# Fitting a minibinder to Exophiala transcription elongation factor 1 homolog

A protein surface that mixes charge with grease poses an awkward chemical problem. Nonpolar side chains gain from being covered, while their charged and polar neighbors give up water reluctantly and need new partners in return. The transcription elongation factor 1 homolog from Exophiala offers such a mixture, with lysines and arginines, acidic residues and hydrophobic groups spread across loops, strand and helix.

The target sequence, which may be one domain of the protein, is: MAPRKATTAGICKPRKKARLPKIFSCLVCDRNDVVRVEMRRKKKTVMKDGKRTKKTVREGVGKLQCSSCHVKFDYPIGHLSAEVDVYSAWVDSLEAQKEAKKAAVATSTTTGN

The starting design is a 90-residue minibinder: GITTEIVNIRFESEKDARRAFARLLRSREIRSLLQGDPRSRRPKRVLYANRNAPEYAFYARVRGNKLRVIMNTKRGRRFISVEELLRIVQ

Every structure and every effect on binding described here is predicted by computation, and none is measured. A script chooses the substitutions, and each variant is compared with the parent, meaning the best design so far. The starting design has no reliably predicted position on the target.

## The binder's loops and sheet

The variant with F11->T and E12->L scores below the parent. These neighbors sit in a binder loop, where one loses an aromatic ring and the other trades a negative charge for a hydrophobic side chain. Neither design docks in a trustworthy way, so there are no contacts to explain the drop.

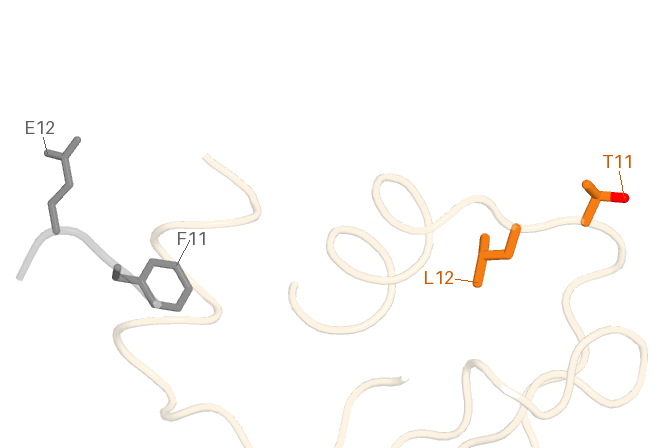
F11->T and E12->L, with the old binder laid onto the new pose, old side chains in gray and new ones in orange; target residues, blue in these close-ups, are too distant to be drawn. The close-ups each come from a single predicted structure, whose polar contacts are dashed; the text goes by what most predictions agree on, which may be fewer bonds.

Combining R45->L in the binder's strand 3 with V89->L in its helix 3 leaves the score about level. The pair removes a positive charge and adds hydrophobic surface, but neither leucine makes consistent contact with the target. The starting design remains the parent.

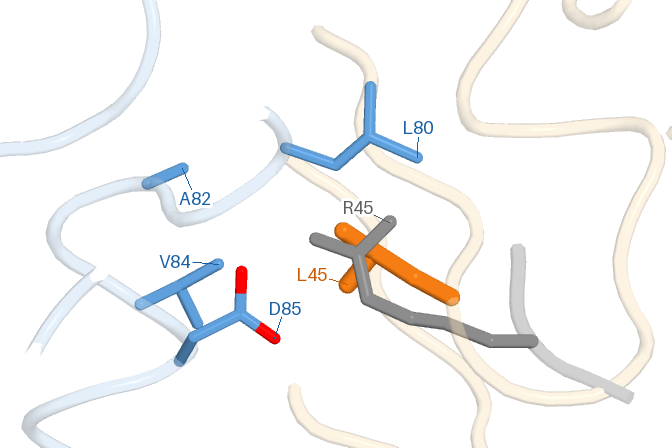
R45->L, shown with target residues L80, A82, V84 and D85.

R63->Y, in binder strand 4, makes little difference to predicted binding. A flexible, charged side chain becomes a neutral aromatic one, and the binder's placement is uncertain with either. The tyrosine is not kept.

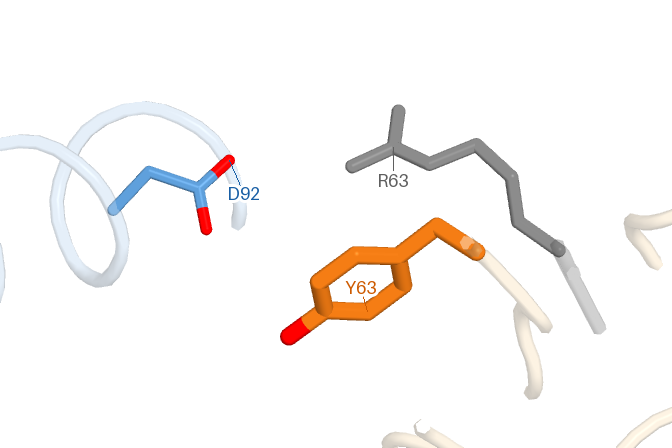
R63->Y, shown with target residue D92.

Together, R51->Y in a binder loop and R68->K in strand 5 are predicted to impair binding. The first removes a charge, and the second keeps one while replacing arginine's broad guanidinium group with a compact amine. With no dependable pose before or after, the loss cannot be traced to either.

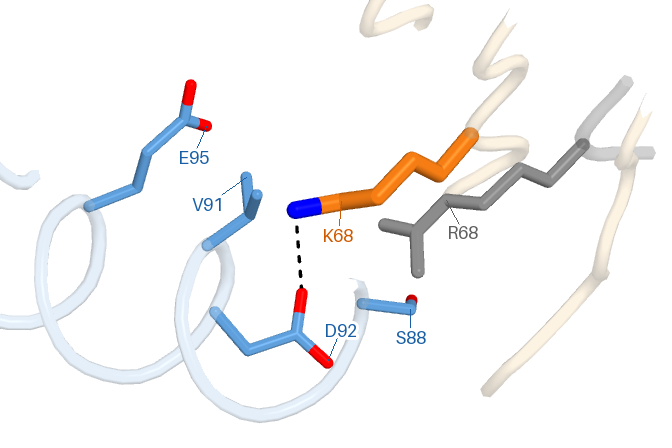
R68->K, shown with target residues S88, V91, D92 and E95.

With T4->Y in binder strand 1, the design scores below the parent. Both residues carry a hydroxyl, but threonine holds it near the backbone and tyrosine at the far end of a large ring. The docking is still unresolved, so no particular contact accounts for the result.

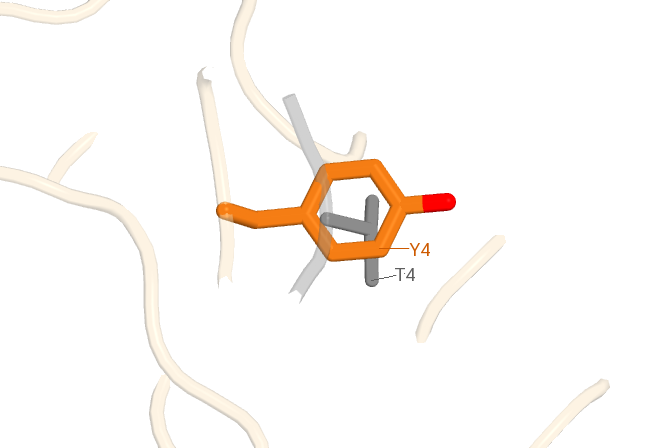
T4->Y, with the old binder laid onto the new pose and no target residue near enough to draw.

I70->N, in binder strand 5, is predicted to impair binding. Isoleucine is hydrophobic and well suited to a β-strand, whereas asparagine is polar and less suited to one. Either difference might matter, but neither design settles on the target firmly enough to tell.

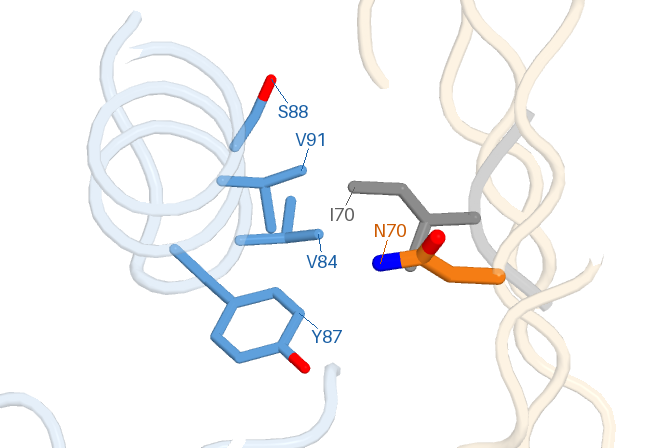
I70->N, shown with target residues V84, Y87, S88 and V91.

## Strand 2 and the target's L80

S40->E, in binder strand 2, scores far above the parent and takes its place. The binder now has a well-defined position, with its sheet against the target. Yet E40 itself only grazes the target's L80, a nonpolar residue whose side chain offers a carboxylate nothing to pair with.

That contact does not explain so large a gain. The added negative charge might influence the shape or orientation of this arginine-rich binder, though that is conjecture. E40 is carried forward.

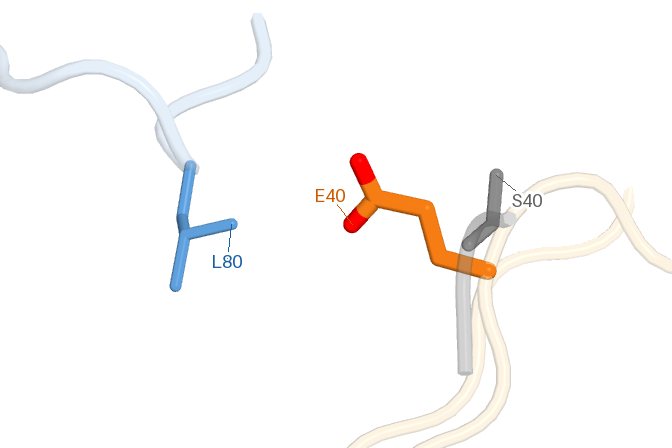
S40->E, shown with target residue L80.

## Facing the target's helix and strand

The pair Y59->K and R68->Y scores far below this new parent. In the parent, Y59 on binder strand 4 rests against the target's V84 and hydrogen-bonds to D85. Binder R68 forms salt bridges with D92 and E95, lies against V91, and hydrogen-bonds to both the side chain and backbone of S88.

All these partners belong to the target's helix, and the variant no longer docks convincingly. Lysine lacks the ring that covered V84, and tyrosine cannot form salt bridges, so either substitution could contribute.

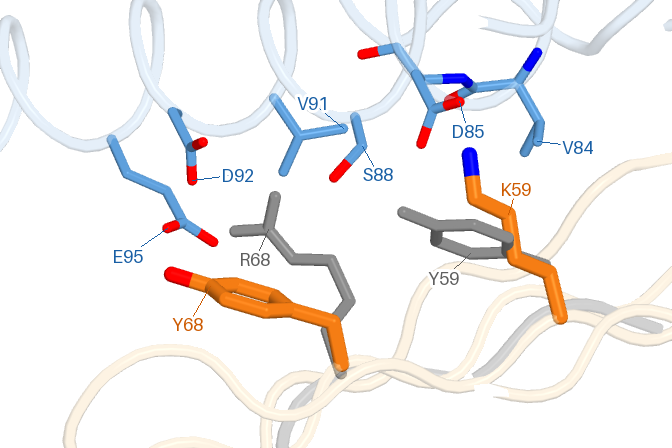
R68->Y and Y59->K, with the variant laid onto the parent's pose beside target residues V84, D85, S88, V91, D92 and E95.

T4->I is predicted to impair binding severely. The parent's T4 nestles against the target's F24, S25 and Y87. Its backbone hydrogen-bonds to S25, and its hydroxyl bonds to that residue's backbone. Isoleucine keeps the branched shape but is larger and has no hydroxyl, and the defined pose disappears. Either bulk or the missing hydrogen bond could be responsible.

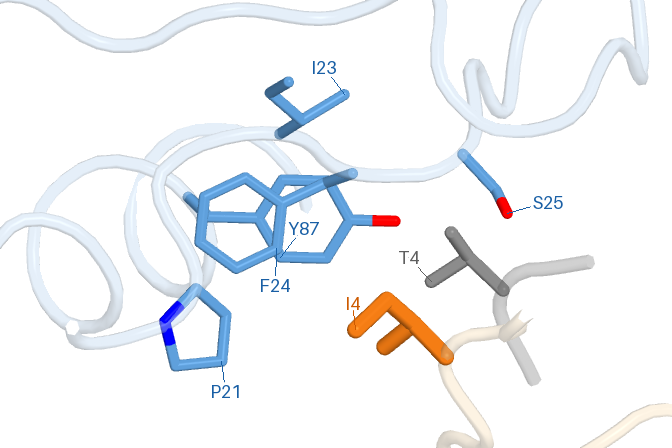
T4->I, shown with target residues P21, I23, F24, S25 and Y87.

A variant carrying T4->A and L47->Y also scores far below the parent, with no reliable docking. Alanine removes the hydroxyl and part of the surface that binder position 4 presents to the target strand. On binder strand 3, tyrosine puts a larger, more polar group where L47 lay against the target's L20 and V84. Their separate effects are unknown.

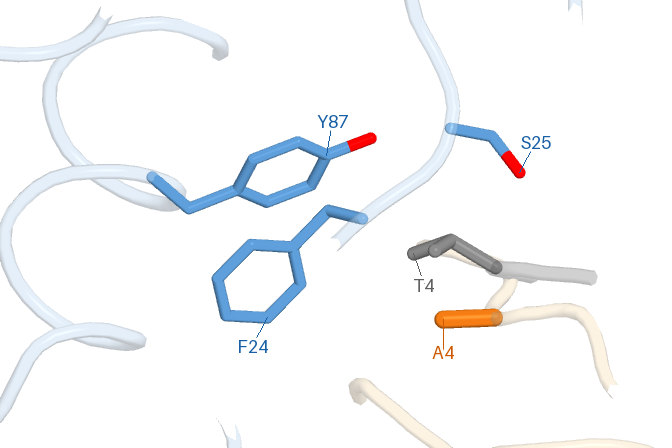
T4->A, with the variant laid onto the parent's pose beside target residues F24, S25 and Y87.

R68->T on its own brings a steep fall in predicted binding, and the binder's placement becomes uncertain. Threonine is short and neutral, so it cannot reproduce arginine's reach across the target's S88 and V91 to D92 and E95. This variant isolates position 68 and suggests that a long cation matters there. That fits the result with tyrosine, while the earlier lysine variant, which also lacks a firm pose, hints that charge alone may not suffice.

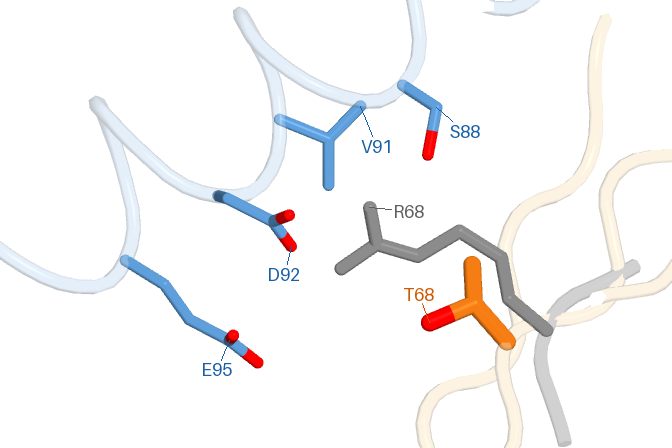
R68->T, shown with target residues S88, V91, D92 and E95.

T4->V scores far below the parent and loses the defined pose. Valine is almost the same size and shape as threonine, with a methyl in place of the hydroxyl, so crowding is an unlikely cause. The simplest inference is that the hydroxyl's bond to the backbone of target S25 matters. Isoleucine and alanine lack that group too, and tyrosine carries it much farther out.

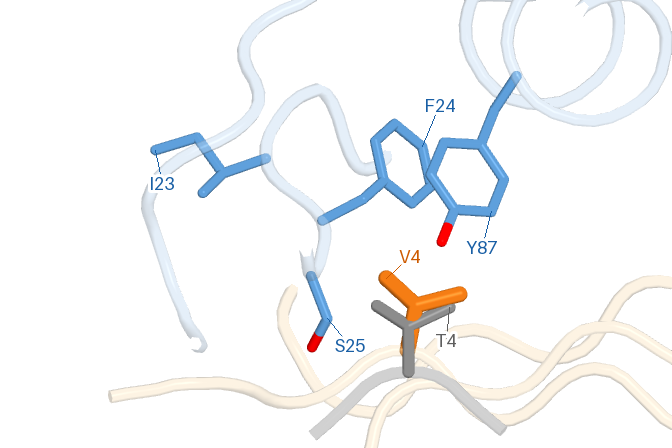
T4->V, shown with target residues I23, F24, S25 and Y87.

## Around the target's L20 and P21

A49->L, on binder strand 3, is predicted to impair binding sharply. The parent's alanine only brushes the target loop at R19, L20 and P21. A larger hydrophobic residue could in principle fill out such a light contact, but with leucine the binder has no dependable position. The loop may pass too close to leave room for it.

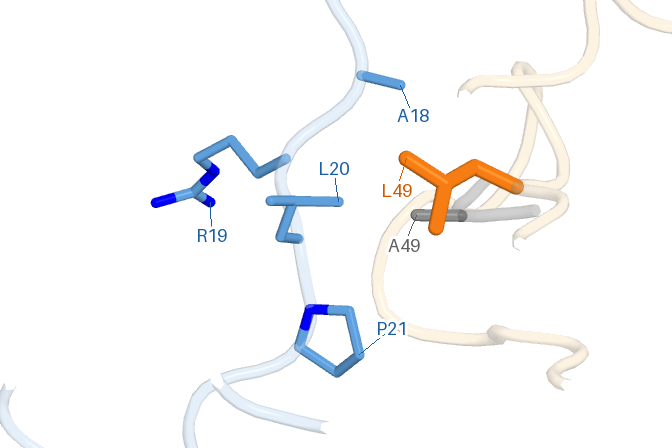
A49->L, shown with target residues A18, R19, L20 and P21.

N72->L, on binder strand 5, is predicted to improve binding and becomes the parent. Asparagine lay against the target's F24 and hydrogen-bonded to the backbone of I23. Leucine gives up that bond, keeps contact with F24 and adds P21. These two nonpolar rings plausibly suit a hydrocarbon neighbor better than an amide.

The pose also shifts: binder K66 gains a salt bridge with target E95, while binder R39 loses its packing against target A18. The benefit may therefore extend beyond the leucine's own contacts.

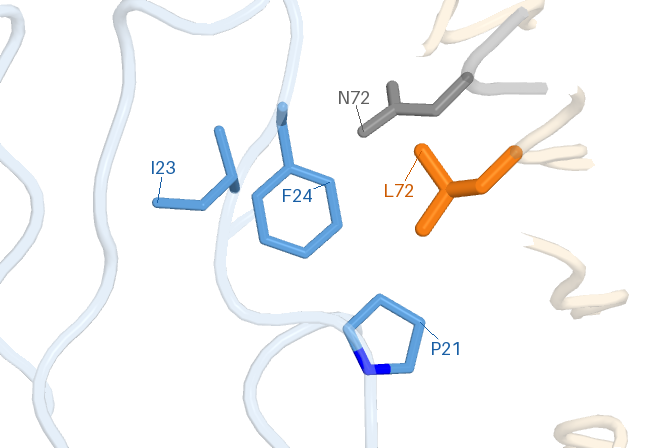
N72->L, shown with target residues P21, I23 and F24.

L47->I together with N50->R scores above the parent, and both are carried forward. Where the binder's leucine touched the target's L20 and V84, isoleucine touches only V84. Binder position 50, in a loop, has no lasting target contact as either residue.

The surroundings adjust as well. Binder A49 now sits against target L20, and binder R45 hydrogen-bonds to the backbone of target L80. Binder Y59 switches its hydrogen bond from D85 to S88 on the target helix, while binder I70 loses contact with V84. The gain may come from this reseating of the sheet, but neither substitution can take the credit alone.

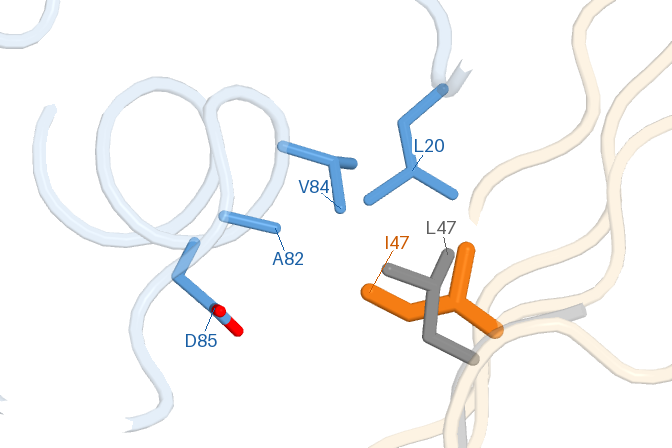
L47->I, shown with target residues L20, A82, V84 and D85.

With A49->V, the design scores below the updated parent. Valine lies against the target's L20 just as alanine does, but binder R45 loses its hydrogen bond to the backbone of target L80. The extra bulk may nudge the strand out of place. Although leucine was tried on a different parent, both results suggest that space at position 49 is tight.

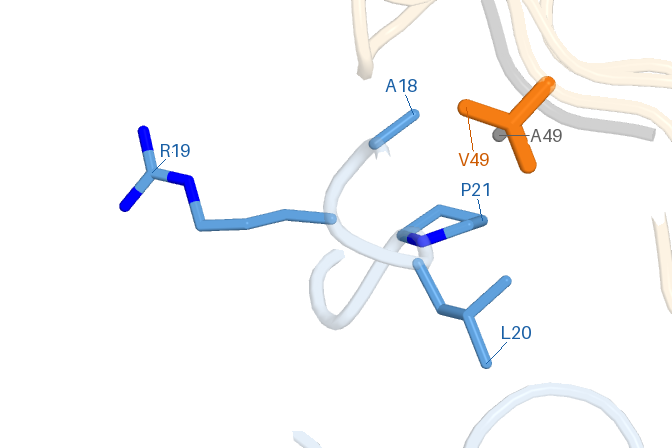
A49->V, shown with target residues A18, R19, L20 and P21.

## The whole interface

The best design carries S40->E, L47->I, N50->R and N72->L. It scores far above the start and has a confidently predicted interface.

Its sequence is: GITTEIVNIRFESEKDARRAFARLLRSREIRSLLQGDPRERRPKRVIYARRNAPEYAFYARVRGNKLRVIMLTKRGRRFISVEELLRIVQ

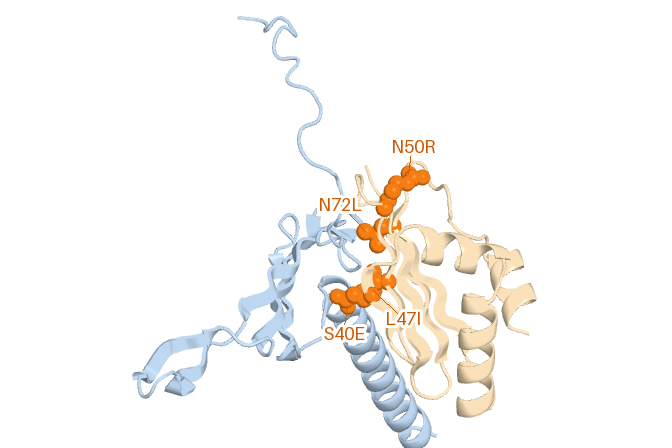
The final complex, with the target in pale blue, the binder in pale orange and side chains that differ from the start as orange spheres.

The predictions favor a binder sheet that meets each part of this site with different chemistry. At the target's strand, they favor threonine at binder position 4, hydrogen-bonding to S25 and resting against Y87. Binder I2 and I6 flank it, with a backbone hydrogen bond to target D33 and packing against target L27, respectively.

Along the target's helix, the modelled interface relies on long, positive side chains. Binder R68 has the clearest support, bridging to D92 and E95. Binder R45 pairs with D85, R61 and R63 with D92, and K66 with E95, though these contacts are not individually shown to be necessary.

Between the polar contacts, the predictions favor closely fitted packing: binder L72 against target P21 and F24, I47 and Y59 against V84, I70 against Y87, and a small A49 against L20. They also favor glutamate at binder position 40, for reasons the contacts leave open. The changes to avoid are removing or displacing the hydroxyl at position 4, putting a neutral residue at 68, and adding bulk at 49.